# Mutating a nanobody against a streptococcal bacteriocin immunity protein

Target, a bacteriocin immunity protein from Streptococcus: MEELLIESLYNLILEKDITDDERLILIRFKNLIKDDTNQGRIIIDLSENIRLLSVENISKGKTLSPKIAEFYKKISKYSEQKKNIARGIVSLGVIR

Starting nanobody: EVQLVESGGGLVQAGGSLRLSCVASGINLEETAIAWYRQPPGNERDWVATILEKNAKVADSVKGRFTVSRDNAKNTLYLQMNSLEPEDTATYYCWDYEGRIWGQGTLVTVSS

Co-folded model of the target and the binder:
């Protein structure tokens, strides 16, 4: 799952039909993923940054590029799944 | 301090080949996305290709004829143009997406 999301990220950076603001977010997070062993946390943060851009775009009468919106759906599902697993681990009295 | 300098343009007959170079300073080409654009006379700049690390994508209009590559030791991006056609006549620019910096451009003229 994470490998497929990271591959999609790289392909989107190459895509001509996304905005400069969208591409810059993707490039920044690509660099973070290369430097961090916890790719799941980075993907969750990426989902939040795209969500914030989407909210800002609405106030300007804009929407996310179609390919970014599709990608956002995928990473949002992943982010919810990871949050639920983390909550379940905490609920079971995980070792400290 | 980021600079992109294109070279290798010139006059070439249709069916010929050229290799353009884009020498970068102030950035590491391995770590960012860099593109080639072209501006035909009297027209807007059109996207030609983008390279990110070892992966590249080219415009449909030049697929099979143009190839993008990189020489990391020289921090240089290349555009190999084969089977050139008169409609490929344009000023060719490299573009740094992250730094939002254009090069000065290099003129390619393809004569029939």
């Amino acid at each position: 799952m994470e490998e497929l999301l990271i591959e999609s990220l790289y392909n989107l950076i190459l895509e001509k039909d996304i905005t400069d603001d969208e591409r810059l977010i993707l490039i920044r997070f690509k660099n973070l993923i290369k430097d961090d062993t916890n790719q799941g946390r980075i993907i969750i943060d990426l989902s939040e940054n795209i969500r914030l851009l989407s909210v800002e775009n609405i106030s300007k009468g804009k929407t996310l590029s179609p390919k970014i919106a599709e990608f956002y759906k995928k990473i949002s599902k992943y982010s919810e799944q990871k949050k639920n697993i983390a909550r379940g681990i905490v609920s079971l009295g995980v070792i400290r | 301090e980021v600079q992109l300098v294109e070279s290798g343009g010139g006059l070439v007959q249709a069916g010929g080949s050229l290799r353009l170079s884009c020498v970068a300073s102030g950035i590491n080409l391995e770590e960012t996305a860099i593109a080639w654009y072209r501006q035909p006379p009297g027209n807007e700049r059109d996207w030609v290709a983008t390279i990110l690390e070892k992966n590249a994508k080219v415009a449909d209009s030049v697929k099979g004829r143009f190839t993008v590559s990189r020489d990391n030791a020289k921090n240089t991006l290349y555009l190999q143009m084969n089977s050139l056609e008169p409609e490929d006549t344009a000023t060719y620019y490299c573009w740094d997406y992250e730094g939002r910096i254009w090069g000065q451009g290099t003129l390619v003229t393809v004569s029939s």

The site was mostly helical, with the target's Tyr10, Ile13, Leu14 and Ile27 lying among charged residues such as Arg23, Lys30 and Lys34. All structures here were modeled, so every effect on binding is a prediction, not a measurement.

Numbering is sequential along each chain, and all mutations are in the nanobody. Each variant was built from and compared with the reference, the best design up to that point.

## L52W/E53D/R100K

In the nanobody's CDR2, Leu52 lay against the target's Tyr10, Ile13, Leu14 and Lys30, while Glu53 hydrogen-bonded to Tyr10 and paired with Lys30 and Lys34. Arg100 in CDR3 paired with the target's Asp21. The mutations were predicted to be very harmful. No reliable binding mode emerged, possibly because tryptophan crowded the site.

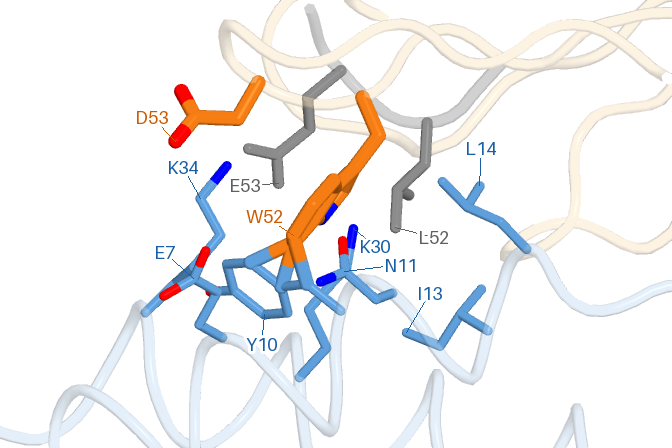
L52W and E53D (old side chains gray, new orange) near the target's Tyr10, Leu14 and Lys30 (blue). Dashes in these pictures mark polar contacts in a single prediction; a bond that most other predictions lack is treated as absent in the text.

## T50Y/I51L/Y97K/R100L

CDR2's Thr50 rested on the target's Leu14, which Ile51 only grazed; CDR3's Tyr97 leaned on Arg23, and Arg100 paired with Asp21. This set was predicted to do great harm. The nanobody could not be placed reliably, and losing the ring at 97 may have contributed.

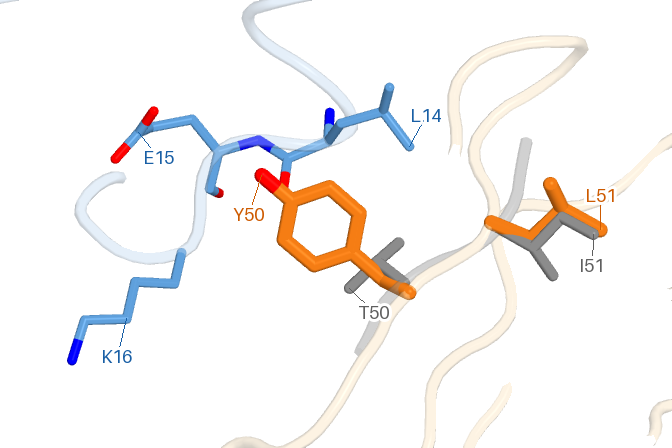
T50Y and I51L, overlaid on the reference pose, near the target's Leu14.

## I51R/L52M/Y97R

Ile51 skimmed the target's Leu14, Leu52 covered the patch around it, and Tyr97 met Arg23. The prediction was again strongly harmful. The complex was too uncertain to interpret, although this variant also lacked the aromatic ring.

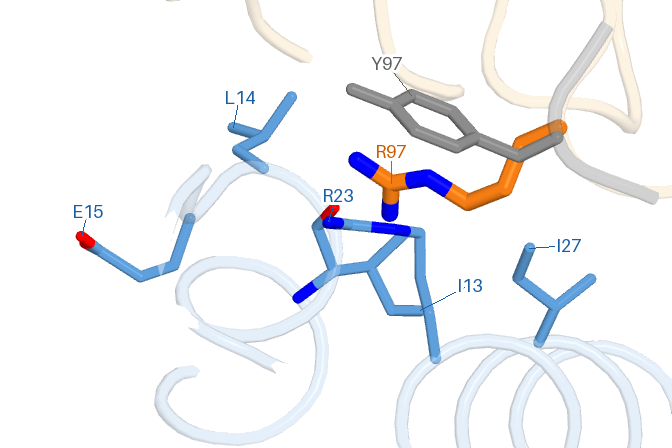
Y97R, overlaid on the reference pose, near the target's Arg23 and Ile27.

## L52A

Leu52, which contacted the target's Tyr10, Ile13, Leu14 and Lys30, was trimmed to alanine. This was predicted to be harmless, but brought no gain. Ala52 merely brushed Ile13 and Leu14, while the nanobody's Glu53 settled against Lys30 and lost its hydrogen bond to Tyr10. Leucine's packing was apparently dispensable, and the reference was retained.

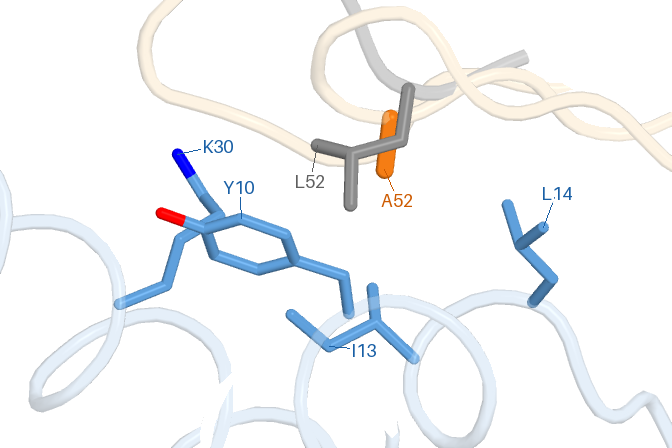
L52A beside the target's Tyr10, Ile13, Leu14 and Lys30.

## T50V/Y97D/R100N

Thr50, Tyr97 and Arg100 met the target's Leu14, Arg23 and Asp21, respectively. Replacing them together was predicted to be severely harmful. No dependable pose remained. Variants with either charge at 97 had now failed, suggesting that the ring mattered more than charge.

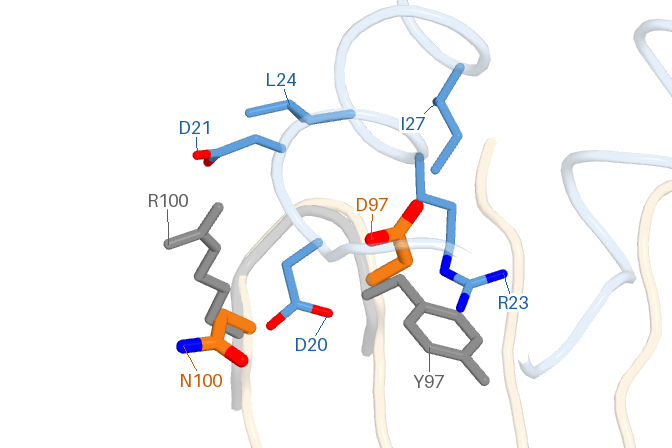
Y97D and R100N, overlaid on the reference pose, near the target's Asp21 and Arg23.

## L52F/E53I/Y97S/R100M

Leu52 and Glu53 both touched the target's Tyr10 and Lys30, while Tyr97 and Arg100 engaged Arg23 and Asp21. The modeled effect was very harmful. Without a trustworthy complex, the cause could not be assigned.

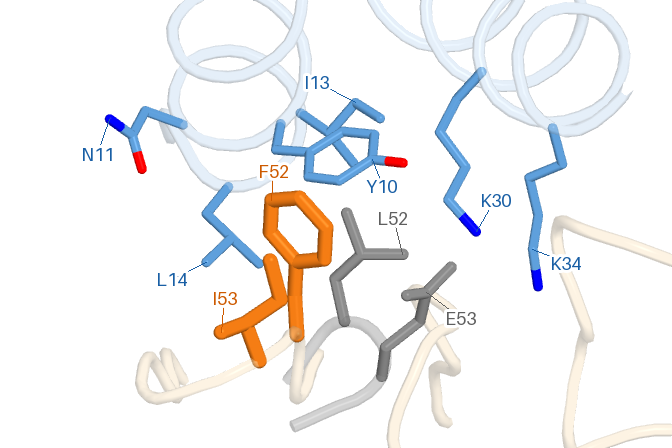
L52F and E53I near the target's Tyr10, Lys30 and Lys34.

## N55R/K57Q/V58Y

In CDR2, Asn55 hardly reached the target's Leu14, and Val58 made no lasting contact. Lys57 touched Leu14 and paired with Glu15, but sat near the like-charged Lys67. These mutations were predicted to be helpful, and the variant became the reference.

Arg55 formed a salt bridge with the target's Glu7, hydrogen-bonded to Asn11 and lay across Tyr10 and Leu14. Gln57 kept Leu14 but shed both charge interactions, and Tyr58 had no steady partner. Arginine's long stem and charged tip probably suited this mixed surface, though it was not tested alone.

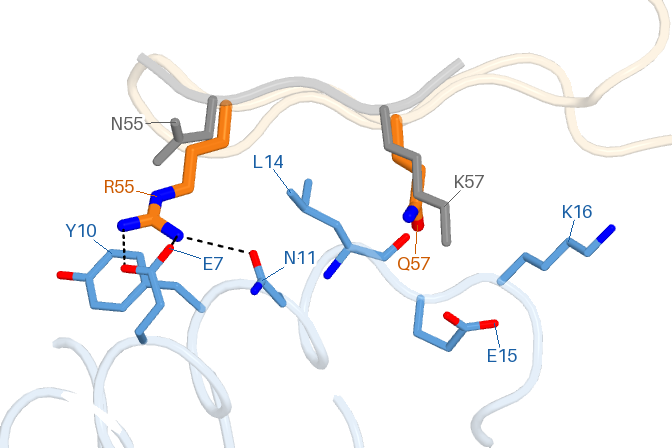
N55R and K57Q near the target's Glu7, Tyr10, Asn11 and Leu14.

## E31D/T32D/A56T/E98D

In CDR1, Glu31 grazed the target's Lys30 and Asn31, and Thr32 had no steady contact. CDR2's Ala56 skimmed Leu14, and CDR3's Glu98 rested on Leu24 and Ile27. The combination was predicted to be helpful and was carried forward.

Asp31 made a backbone hydrogen bond with the target's Lys30, and packed and paired with Lys34. Asp98 kept Ile27, paired with Lys30 and hydrogen-bonded to Asn31. Asp32 and Thr56 made only glancing contact, while the nanobody's Glu53 and Arg100 lost their salt bridges. The lysines may have found better-placed acidic partners.

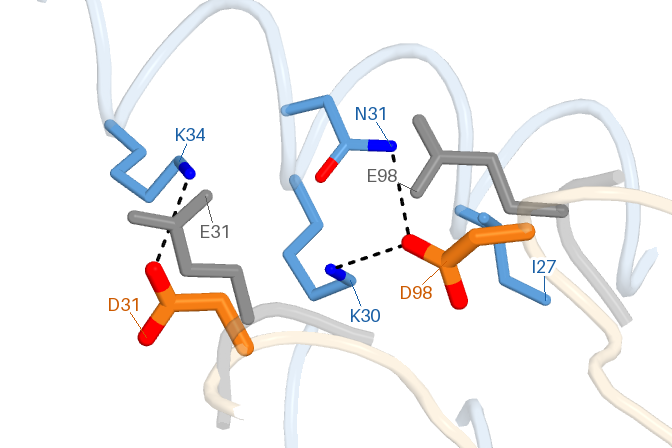
E98D and E31D, with the old binder overlaid on the new pose, near the target's Lys30, Asn31 and Lys34.

## A33V/K54E/R55N

CDR1's Ala33 lightly touched the target's Ile13 and Ile27, Lys54 had no steady partner, and Arg55 spanned Glu7 to Leu14. A large harmful effect was predicted. Val33 gained packing on Ile13, Ile27 and Lys30, but Asn55 only brushed Leu14, and the nanobody's Gln57 left it. Losing arginine's network probably outweighed the gain.

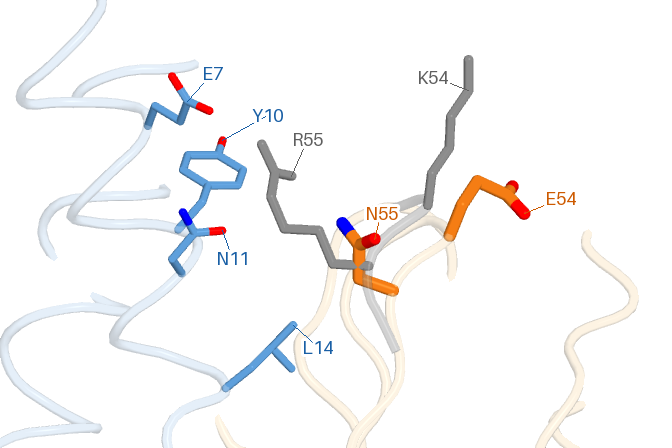
R55N and K54E near the target's Glu7, Tyr10, Asn11 and Leu14.

## T56W/Y97F/D98Y

Thr56 grazed the target's Leu14, Tyr97 lay on Arg23 and Ile27, and Asp98 engaged Ile27, Lys30 and Asn31. Together, the substitutions were predicted to be very harmful. Trp56 and Phe97 kept their predecessors' contacts, but Tyr98 retained only Ile27. Its lost polar bonds were a plausible cause, even though the nanobody's Glu53 regained both lysines. Its framework residue Asp60 also lost a salt bridge to the target's Lys16.

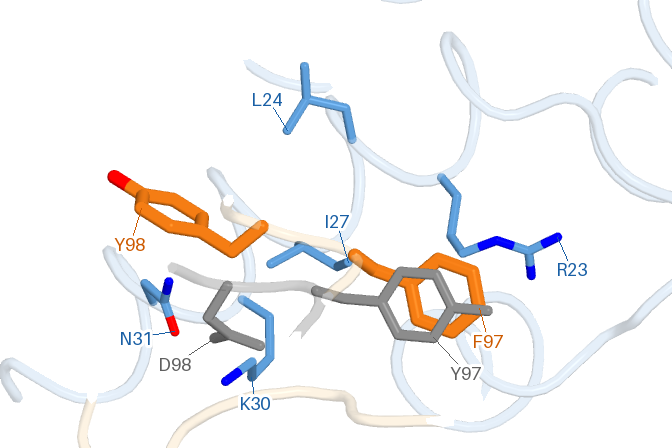
Y97F and D98Y near the target's Arg23, Ile27, Lys30 and Asn31.

## Y97W

Tyr97, resting on the target's Arg23 and Ile27, was exchanged for tryptophan. The mutation was predicted to be helpful, giving a new reference. Trp97 kept both contacts and added Asp20 and Leu24, so the broader ring likely covered this helix more fully.

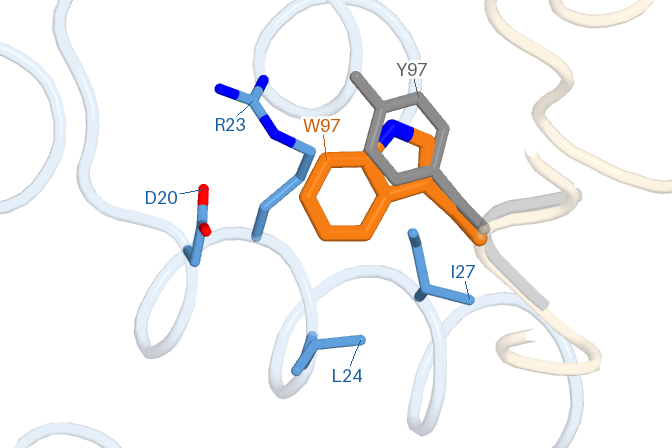
Y97W beside the target's Asp20, Arg23, Leu24 and Ile27.

## E53L

Glu53 now only leaned on the target's Tyr10. Leucine was predicted to be harmless, and the reference stayed. Leu53 kept that contact, suggesting that the charge was no longer needed. Elsewhere, the nanobody's Lys63 approached the like-charged target Lys16.

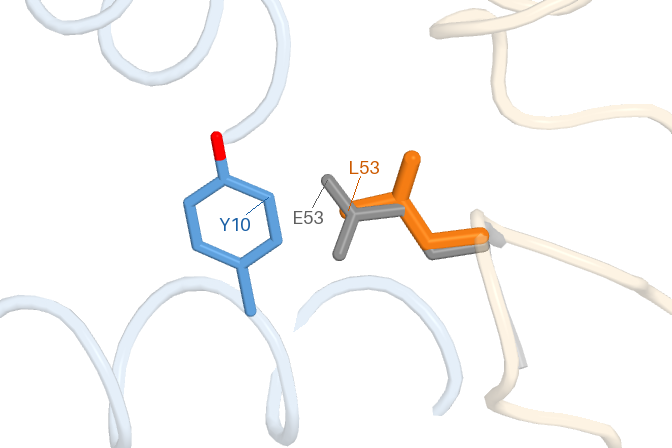
E53L beside the target's Tyr10.

## A33P/T50P/R55Y/Q57F

Ala33 skimmed the target's Ile13 and Ile27, Thr50 and Gln57 touched Leu14, and Arg55 bonded to Glu7 and Asn11. The outcome was predicted to be highly harmful. Every new side chain packed against the target, but Tyr55 lacked arginine's polar bonds, and the nanobody's Trp97 lost Asp20 and Leu24. The prolines may also have distorted the backbone.

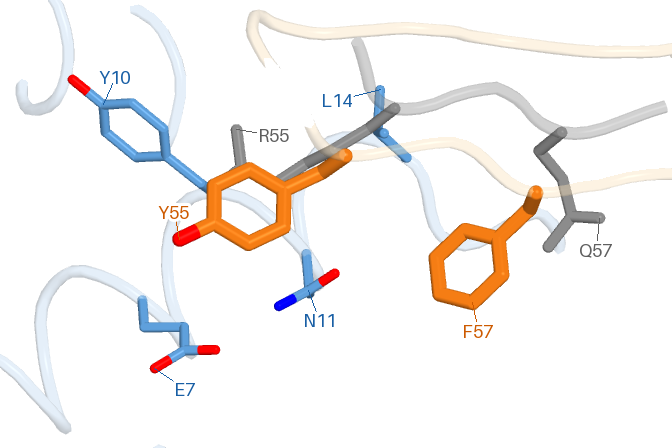
R55Y and Q57F near the target's Glu7, Tyr10, Asn11 and Leu14.

## T50E/L52T/R55Q/D98E

Thr50 and Leu52 lay on the target's Leu14, while Arg55 and Asp98 paired with Glu7 and Lys30. Considerable harm was predicted. No credible pose was found, perhaps because both charged anchors changed at once.

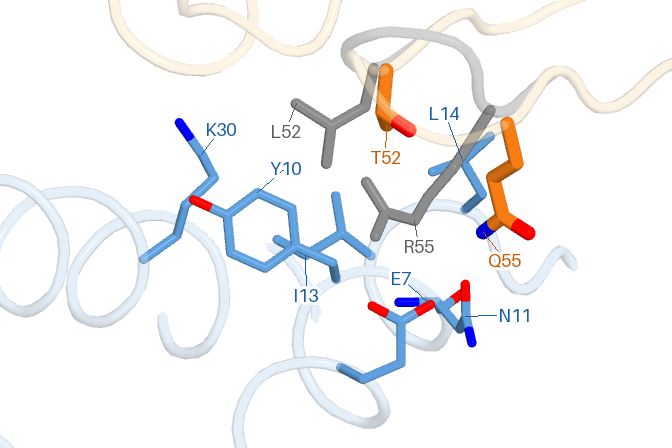
L52T and R55Q, overlaid on the reference pose, near the target's Glu7, Tyr10 and Leu14.

## D31E

Asp31 held the target's Lys34 and made a backbone hydrogen bond with Lys30. Restoring glutamate was predicted to be harmless, leaving the reference unchanged. Glu31 made the same contacts, so either acid seemed to suit this position.

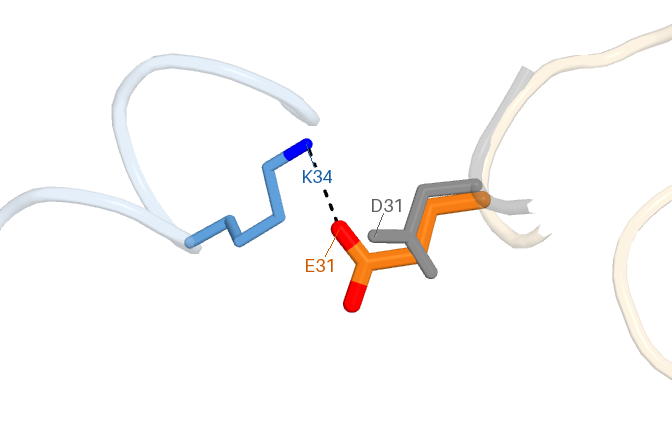
D31E beside the target's Lys34.

## D31T/L52I/D98G/R100L

Asp31 and Asp98 paired with the target's Lys34 and Lys30, Leu52 covered the Leu14 patch, and Arg100 now rested on Leu24. The set was predicted to be very harmful. The binding mode became uncertain, plausibly because both lysines lost their acidic partners.

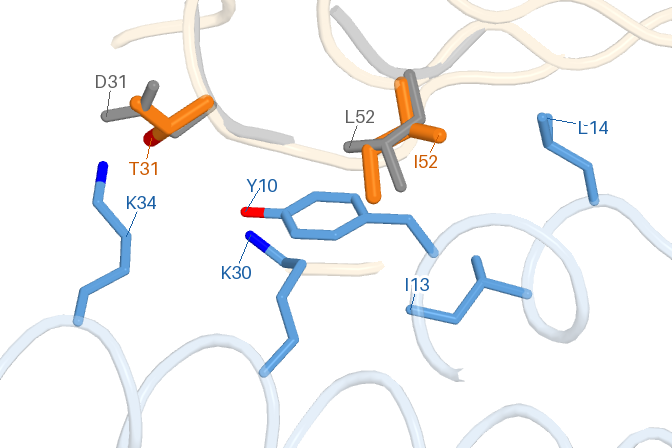
L52I and D31T near the target's Leu14, Lys30 and Lys34.

## A33Q/L52E/E53F/W97V

Ala33 grazed the target's Ile13 and Ile27, Leu52 and Glu53 touched Tyr10, and Trp97 stretched from Asp20 to Ile27. These changes were predicted to be strongly harmful. No reliable complex formed; losing the ring or putting a charge on the hydrophobic patch could have been responsible.

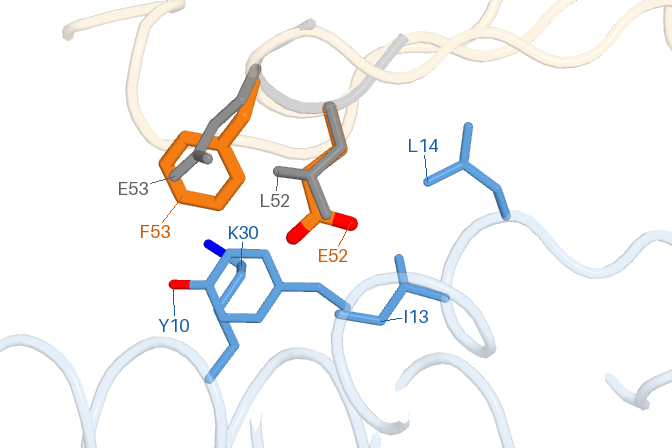
L52E and E53F, overlaid on the reference pose, near the target's Tyr10, Ile13, Leu14 and Lys30.

## What this target wants from a binder

The best design carried E31D/T32D/N55R/A56T/K57Q/V58Y/Y97W/E98D. It was predicted to bind far better than the start, with moderate confidence in its modeled interface.

Final nanobody: EVQLVESGGGLVQAGGSLRLSCVASGINLEDDAIAWYRQPPGNERDWVATILEKRTQYADSVKGRFTVSRDNAKNTLYLQMNSLEPEDTATYYCWDWDGRIWGQGTLVTVSS

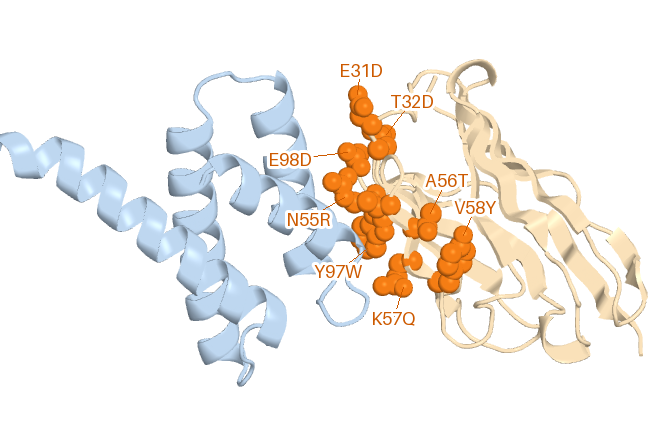
The final complex, with the target pale blue, the nanobody pale orange and the side chains that differ from the start as orange spheres.

The predictions favored tryptophan at nanobody position 97, covering the target's Asp20, Arg23, Leu24 and Ile27; this was the only gain isolated to one mutation. They also favored arginine at 55, reaching Glu7 and Asn11, aspartate at 98 for Lys30 and Asn31, and either acid at 31 for Lys34. The nanobody's Thr50, Leu52 and Gln57 covered the target's Leu14, while its framework Trp47 and Asp60 met Lys16. Alanine at 52 and leucine at 53 were tolerated.

The predictions argued against a nonaromatic residue at 97, replacing Arg55 or Asp98, and trading polar bonds for extra packing, although each of these warnings rested on variants with several mutations.